# Mutating a minibinder against a cupin domain

The target is a cupin type-2 domain-containing protein from Pseudomonadota.

Target sequence: MPGPGETSLAIYDFPPDTVMQNPTDVGQMIEELGGALPGLFECFEPDHPGMHTTPTIDYGILLQGELWLELDNGEQKLIRPGEIVIQRGTRHAWRNKSDQIARALFVMIGMKRD

The binder has 64 residues and faces the target mainly with its β-strands.

Starting design: MKIAVLYKEPNFIAVFVKFRDNLFFVRIKKEDGIVRSNFYPVKGDGSLSEEDKREIQREAEKYL

Computed backbone of the complex, before any changes:
Amino acid sequence: MPGPGETSLAIYDFPPDTVMQNPTDVGQMIEELGGALPGLFECFEPDHPGMHTTPTIDYGILLQGELWLELDNGEQKLIRPGEIVIQRGTRHAWRNKSDQIARALFVMIGMKRD
Amino acid sequence: MKIAVLYKEPNFIAVFVKFRDNLFFVRIKKEDGIVRSNFYPVKGDGSLSEEDKREIQREAEKYL
């Protein structure tokens, strides 16, 4: 998690959501979770799957596949390759409802929250 | 301990659990009225006693 004014850049691979239930390779799944989630875990809600809020401005671009961005009240927006999403401390979740890996690049900019 | 549900279906949840500074991925399934869990270490030494596993399952299954 970047601190105020600091930045991070990462590429994340999102497997289909159903992989959580029936992983084809448990070791690979654990490795991917170990890379993605420890930095974000404290921002995740306990009872709403995948829903989180970070003190960051996020610039995301989908590189491959498709993702649905879930916002408040169940609102969902389909994001396709080449599309850019900007989030300013927004409560959200990512859903991969397809049967393909989705790949996205994220730049996160830490912000001071009061 | 802290629990965050990552994926949820009828009779199944996948959760991320922080327990004593270790992180685990836990799959919890209910079949024929029986709740079962599988624990996968994500970060830390991965040690869990059987009592610890029961405690984690008891708390996490509340989200089923």
């Amino acid at each position: 998690m970047p601190g105020p004014g600091e930045t991070s850049l990462a590429i994340y691979d999102f497997p289909p959501d159903t992989v959580m239930q029936n992983p084809t390779d448990v070791g690979q799944m654990i490795e991917e979770l170990g890379g993605a989630l420890p930095g974000l875990f404290e921002c995740f809600e306990p009872d709403h799957p995948g829903m989180h809020t970070t003190p960051t401005i996020d610039y995301g671009i989908l590189l491959q596949g498709e993702l649905w961005l879930e916002l408040d009240n169940g609102e969902q927006k389909l994001i396709r390759p080449g599309e850019i999403v900007i989030q300013r401390g927004t409560r959200h979740a990512w859903r991969n409802k397809s049967d393909q890996i989705a790949r996205a690049l994220f730049v996160m900019i830490g912000m001071k929250r009061d | 301990m802290k629990i965050a549900v990552l994926y949820k279906e009828p009779n199944f949840i996948a959760v991320f659990v922080k327990f004593r500074d270790n992180l685990f991925f836990v799959r919890i399934k209910k079949e024929d009225g029986i709740v079962r869990s599988n624990f996968y270490p994500v970060k830390g030494d991965g040690s869990l006693s059987e009592e610890d596993k029961r405690e984690i399952q008891r708390e996490a299954e509340k989200y089923l």

The site spans two stretches of helix and loop on the target, roughly Met20 to Glu31 and Phe41 to Gly50, which mix hydrophobic and acidic side chains. Every structure and every effect on binding described here comes from computation, not experiment. Each mutant is built from the best design so far, compared with it, and carried forward only if it improves on it. Mutations are always in the binder.

## 1. Positions 4 and 42

Swapping in lysine for Ala4 and isoleucine for Val42 is predicted to weaken binding. Ala4, on the first strand, rests against the target's Phe41, while Val42, on the fourth, only grazes the target's Ile30, Leu33 and Gly34. The mutant cannot be placed reliably. A long, charged side chain may suit the aromatic neighbor poorly, but this pair alone cannot show which mutation is responsible.

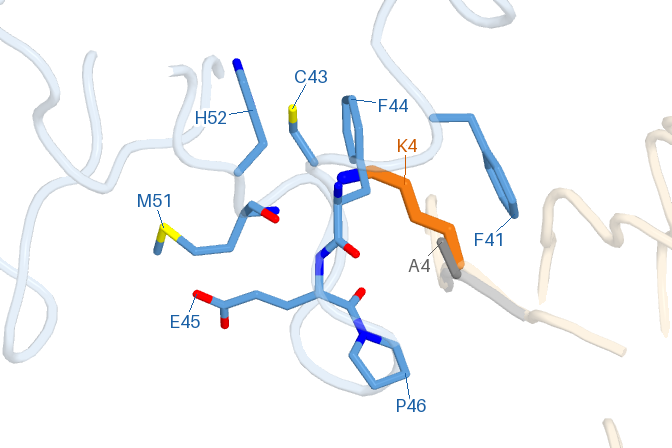
Lysine in place of Ala4, overlaid on the earlier pose near the target's Phe41 and Phe44, with the old side chain gray, the new one orange and target residues blue. Only one of the repeated predictions is pictured each time, with dashes for its possible hydrogen bonds; the text goes by what most predictions agree on, which may be fewer bonds.

## 2. Position 42

With only isoleucine in place of Val42, predicted affinity is about the same. The extra carbon brings the side chain against the target's Ile30 and Leu33, to no evident benefit, so valine stays. This points to the lysine as the likely problem in mutant 1.

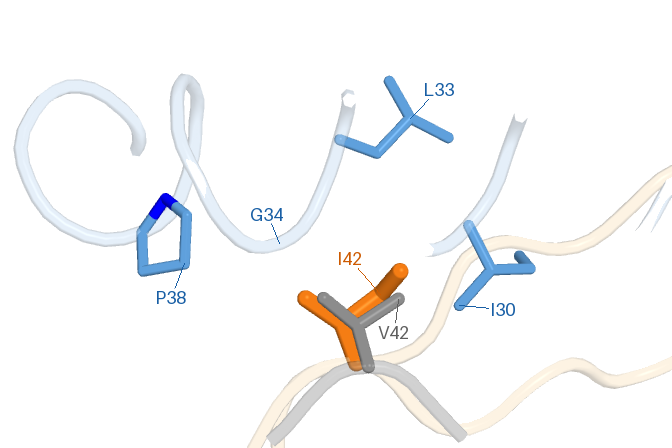
Isoleucine in place of Val42, beside the target's Ile30, Leu33 and Gly34.

## 3. Positions 7 and 8

As a result of histidine in place of Tyr7 and glutamine in place of Lys8, predicted affinity decreases. On the first strand, Tyr7 lies against the target's Asp17, Thr18, Met20 and Gln21, and Lys8 brushes the target's Asp47 and Pro49. No dependable pose emerges, so the smaller ring and the lost positive charge are both possible causes.

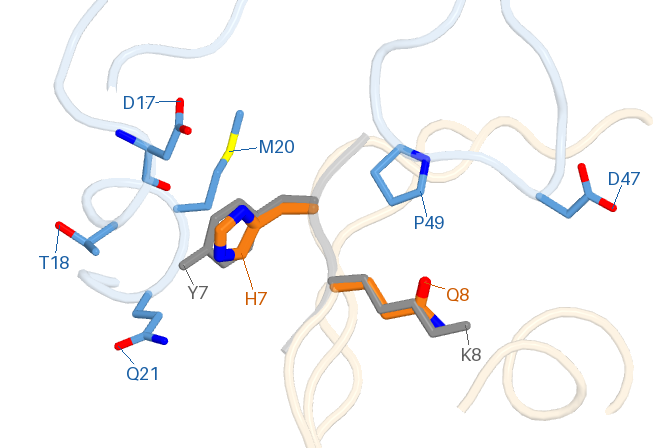
Histidine in place of Tyr7 and glutamine in place of Lys8, with the target's Met20, Gln21 and Asp47.

## 4. Position 25

Putting tyrosine in place of Phe25 is expected to make a weaker binder. This third-strand ring sits among the target's Met20, Met29, Ile30 and Leu33. The mutant's pose is uncertain, but such hydrophobic surroundings probably offer the added hydroxyl no hydrogen-bond partner.

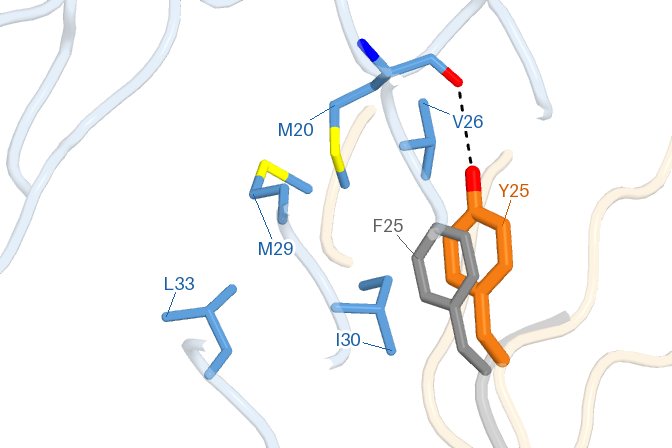
Tyrosine in place of Phe25, among the target's Met20, Met29, Ile30 and Leu33.

## 5. Position 14

The mutant with isoleucine in place of Ala14 has higher predicted affinity. From the second strand, alanine hardly reaches the target's Met20, whereas isoleucine meets both Met20 and Val26, plausibly filling a hydrophobic gap. Nearby contacts rearrange, and the binder's Leu6 gains a backbone hydrogen bond to the target's Gly50. This becomes the best design so far.

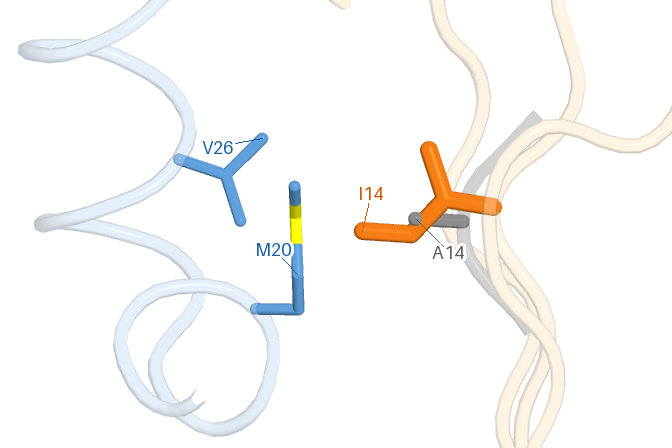
Isoleucine in place of Ala14, beside the target's Met20 and Val26.

## 6. Positions 16 and 25

With valine in place of both Phe16 and Phe25, predicted affinity rises sharply. Phe16, on the second strand, lies against the target's Leu37, Phe41 and Phe44, and Phe25 against the target's Met29, Ile30 and Leu37. In the mutant the binder shifts: Val16 only skims the target's Ile30 and Phe41, while Val25 settles on the target's Pro23 and Val26. The binder's Lys2 trades its salt bridge with the target's Glu42 for a hydrogen bond to the backbone of the target's Phe44.

Removing two bulky rings may let the sheet seat itself better, though neither mutation can be credited alone. Both are carried forward.

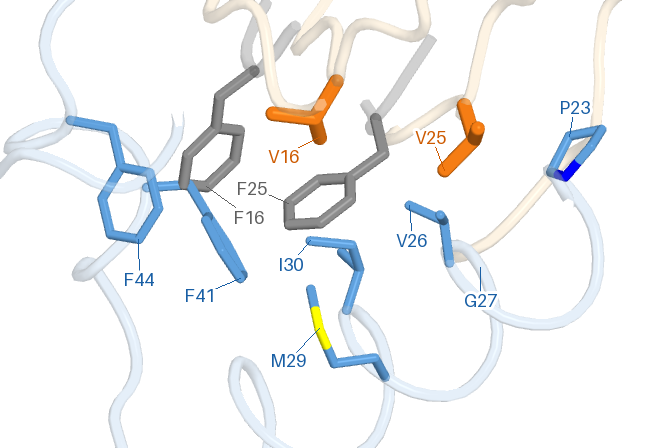
Valine in place of Phe16 and Phe25, with the target's Pro23, Val26, Ile30 and Phe41.

## 7. Positions 7 and 27

Swapping in valine for Tyr7 and isoleucine for Arg27 is predicted to give a much weaker binder, with no trustworthy pose. Tyr7 covers the target's Met20 and Gln21, and third-strand Arg27 leans on the target's Pro23. The shorter, branched replacements may not reach these partners, but their effects cannot be separated.

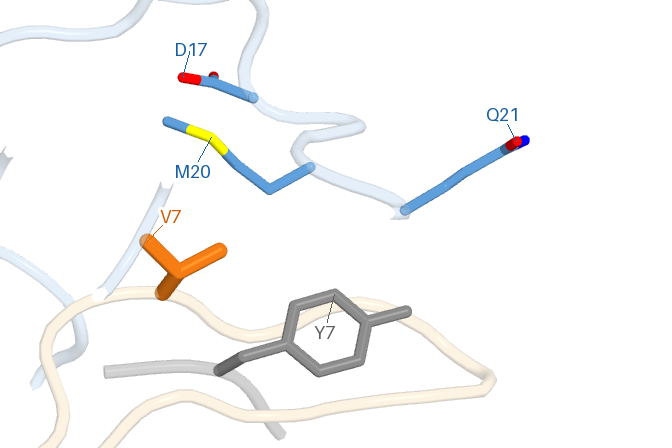
Valine in place of Tyr7, near the target's Asp17, Met20 and Gln21.

## 8. Positions 6 and 14

With aspartate in place of Leu6 and phenylalanine in place of Ile14, computed affinity falls steeply. Leu6 nestles against the target's Ile30 and Phe44, and Ile14 now meets the target's Gln21, Pro23 and Val26. The mutant's placement is unresolved. Burying a carboxylate could be costly, as could forcing a ring into space that fits isoleucine.

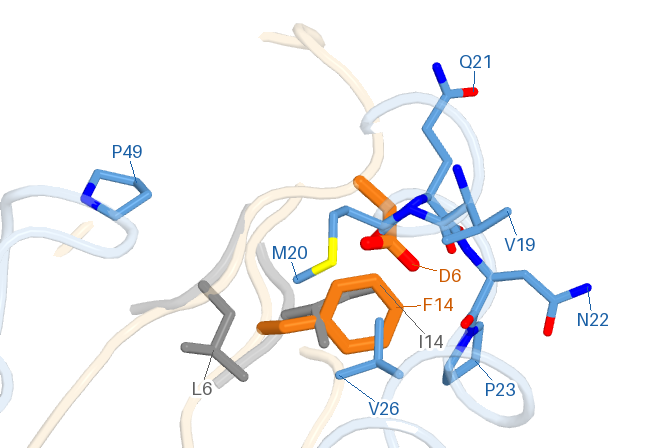
Aspartate in place of Leu6 and phenylalanine in place of Ile14, overlaid on the earlier pose near the target's Met20, Pro23 and Val26.

## 9. Position 7

As a result of histidine in place of Tyr7, predicted affinity increases, and this becomes the best design so far. Both rings lie against the target's Met20 and Gln21, so the contacts do not explain the gain. Histidine also appeared in the weaker mutant 3, but with Lys8 mutated and before the pose shifted. A mutation's effect can depend on its context.

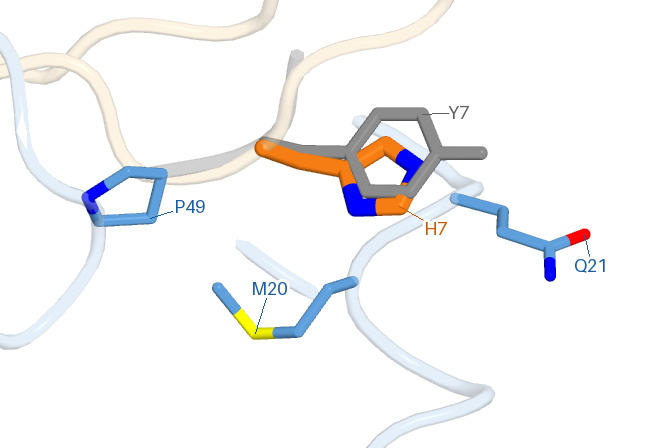
Histidine in place of Tyr7, with the target's Met20, Gln21 and Pro49.

## 10. Position 18

Introducing tyrosine in place of Lys18 is expected to weaken binding. This second-strand lysine forms a salt bridge with the target's Glu42. Tyrosine gives that up and makes only glancing contact with the target's Phe41, apparently too little to compensate.

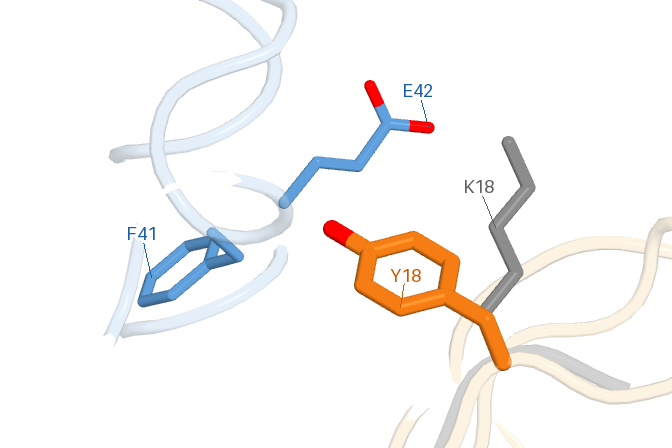
Tyrosine in place of Lys18, near the target's Phe41 and Glu42.

## 11. Positions 5 and 7

The mutant with tyrosine in place of Val5 and glutamine in place of His7 has far lower predicted affinity. Val5 makes a backbone hydrogen bond with the target's Pro46 and rests on both Pro46 and Asp47. Tyrosine might crowd that loop, while glutamine removes the ring from the target's Met20 and Gln21. Without a reliable pose, either explanation remains possible.

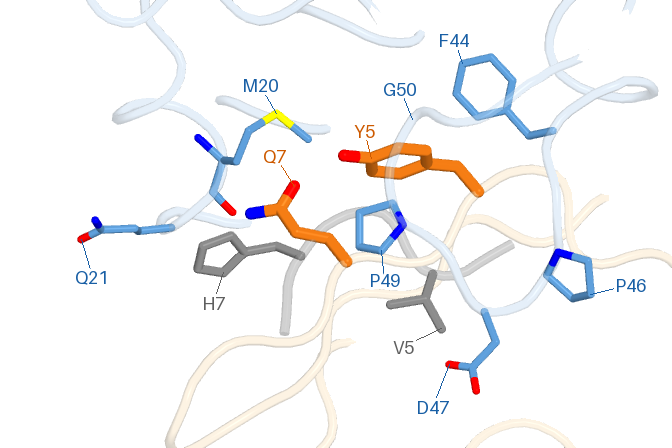
Tyrosine in place of Val5 and glutamine in place of His7, overlaid on the earlier pose near the target's Met20, Gln21, Pro46 and Asp47.

## 12. Position 4

With arginine in place of Ala4, predicted affinity drops greatly and the pose becomes doubtful. Ala4 now sits at the fringe of the target's Phe44, Glu45 and Pro46. A nearby glutamate might seem to invite a positive charge, but there is probably too little room for arginine.

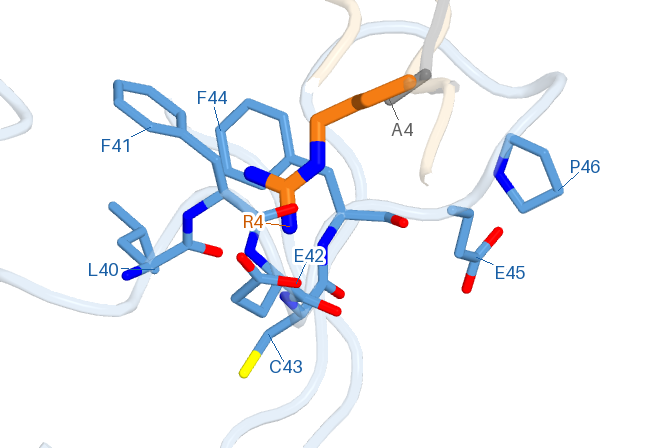
Arginine in place of Ala4, overlaid on the earlier pose near the target's Phe44, Glu45 and Pro46.

## 13. Position 12

Swapping in tyrosine for Phe12 is predicted to leave binding about the same. Either ring, on the second strand, merely grazes the target's Gln21, so the hydroxyl seems to matter little. Phenylalanine stays.

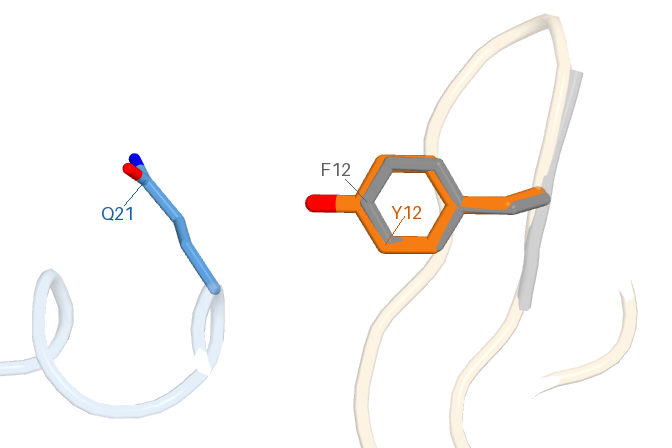
Tyrosine in place of Phe12, near the target's Gln21.

## 14. Position 4

The mutant with tyrosine in place of Ala4 has much lower computed affinity. It finds no convincing pose, whereas alanine fits beside the target's Phe44 to Pro46. Tyrosine is uncharged, so size looks like the drawback it shares with arginine.

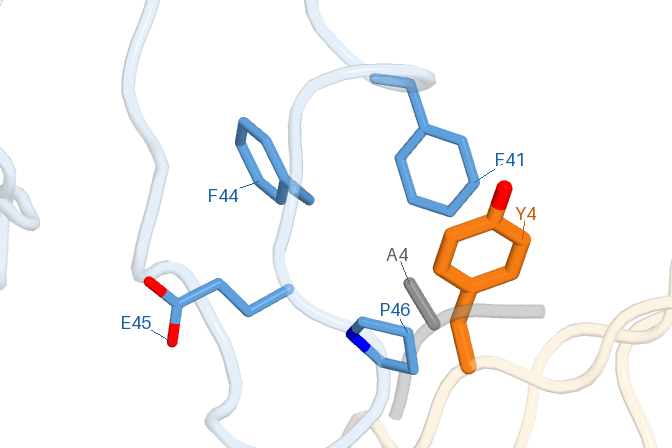
Tyrosine in place of Ala4, near the target's Phe41, Phe44 and Pro46.

## 15. Position 4

As a result of valine in place of Ala4, predicted affinity decreases. Valine reaches the target's Phe41 and Phe44, but the binder's Lys2 loses its hydrogen bond to that Phe44 backbone, and its Leu6 loses contact with the same residue. Even modest bulk here seems to displace the neighbors.

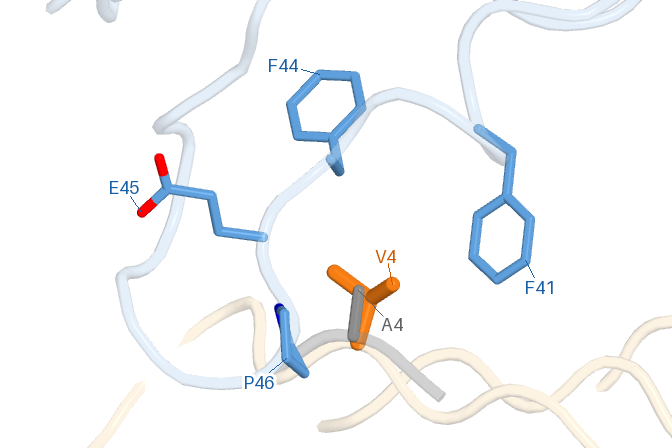
Valine in place of Ala4, beside the target's Phe41 and Phe44.

## 16. Positions 7 and 8

Putting tyrosine in place of His7 and proline in place of Lys8 is expected to make a far weaker binder. Tyrosine keeps the contacts with the target's Met20 and Gln21 and adds a hydrogen bond to the latter. Proline touches the target's Pro49 but sacrifices the lysine's salt bridge with the target's Asp47. Restoring tyrosine only undoes mutant 9, so the steeper loss probably involves proline, which also lacks the backbone NH that strands use for pairing.

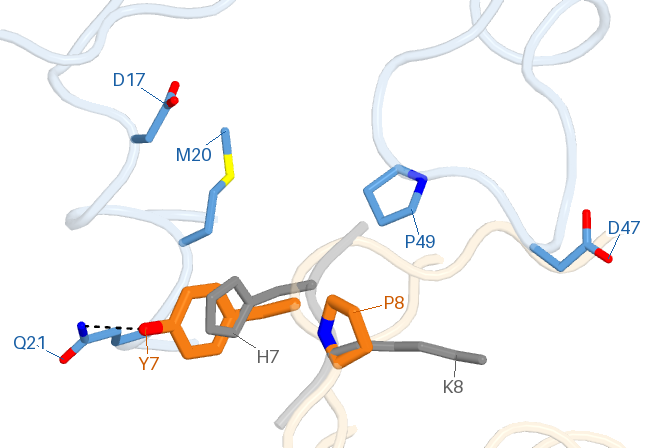
Tyrosine in place of His7 and proline in place of Lys8, with the target's Met20, Gln21, Asp47 and Pro49.

## 17. Position 5

With asparagine in place of Val5, predicted affinity is greatly reduced. Valine's backbone bond to the target's Pro46 gives way to backbone bonds with the target's Glu45 and Gly50, and the asparagine side chain bonds to the Pro46 backbone. Meanwhile, the binder's Lys8 loses its salt bridge with the target's Asp47. That loss, or asparagine's poorer fit to a strand, may outweigh the new hydrogen bonds.

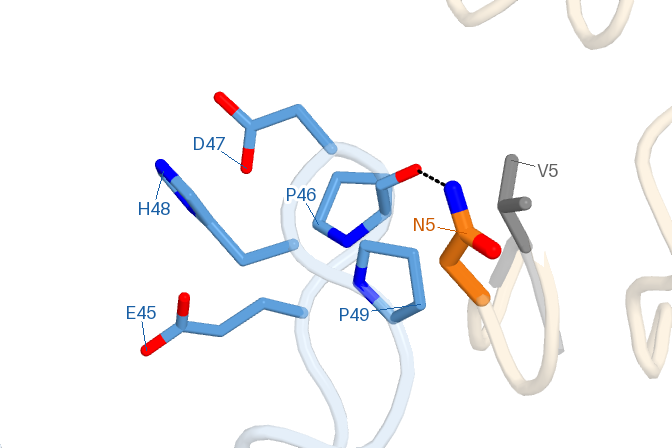
Asparagine in place of Val5, along the target's loop from Glu45 to Pro49.

## 18. Positions 12 and 23

With leucine in place of Phe12 and asparagine in place of Leu23, predicted affinity roughly holds. Position 12 loses its faint contact with the target's Gln21, and position 23, on the third strand, goes from resting on the target's Phe41 to barely reaching it. New contacts elsewhere, including the binder's Lys43 against the target's Glu31, may compensate. Neither mutation is kept.

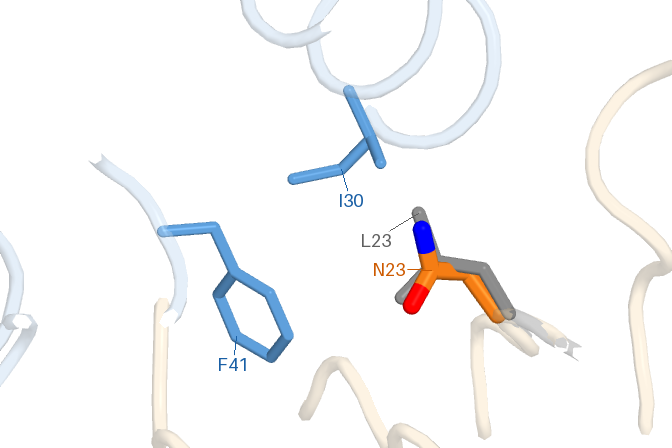
Asparagine in place of Leu23, near the target's Ile30 and Phe41.

## What this target wants

The best design overall is mutant 9, which carries His7, Ile14, Val16 and Val25. Its interface is modelled with confidence, and it is predicted to bind far better than the starting design.

Final design: MKIAVLHKEPNFIIVVVKFRDNLFVVRIKKEDGIVRSNFYPVKGDGSLSEEDKREIQREAEKYL

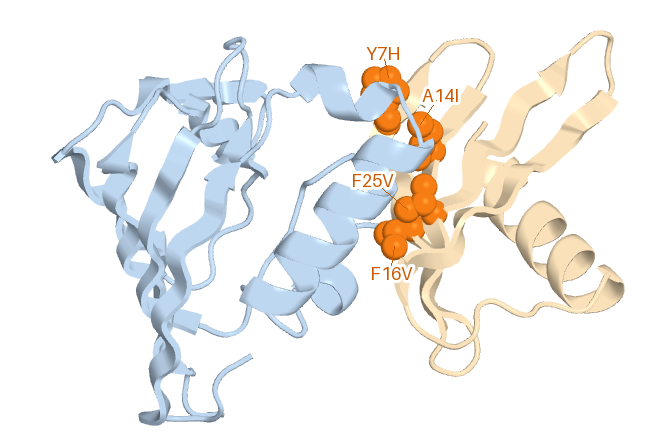
The whole final complex, with the target pale blue, the binder pale orange and the side chains that differ from the start as orange spheres.

The predictions favor a first strand that lies close along the target. That means alanine at binder position 4, valine at 5 against the target's Pro46 and Asp47, leucine at 6 against the target's Met20, Ile30 and Phe44, and histidine at 7 over the target's Met20 and Gln21. Over the target's Pro23 and Val26, they favor branched aliphatic side chains, isoleucine at 14 and valine at 25, the latter tested only together with valine at 16.

They also favor lysines at 8 and 18, paired with the target's Asp47 and Glu42. Binder positions 12, 23 and 42 appear more forgiving in the few substitutions tried.

The predictions argue against anything larger than alanine at 4, asparagine at 5, keeping both phenylalanines at 16 and 25, and giving up either of those salt bridges. Paired mutations also cast doubt on aspartate at 6, proline at 8 and phenylalanine at 14. Added contacts offer little predicted benefit when they disturb the fit around them.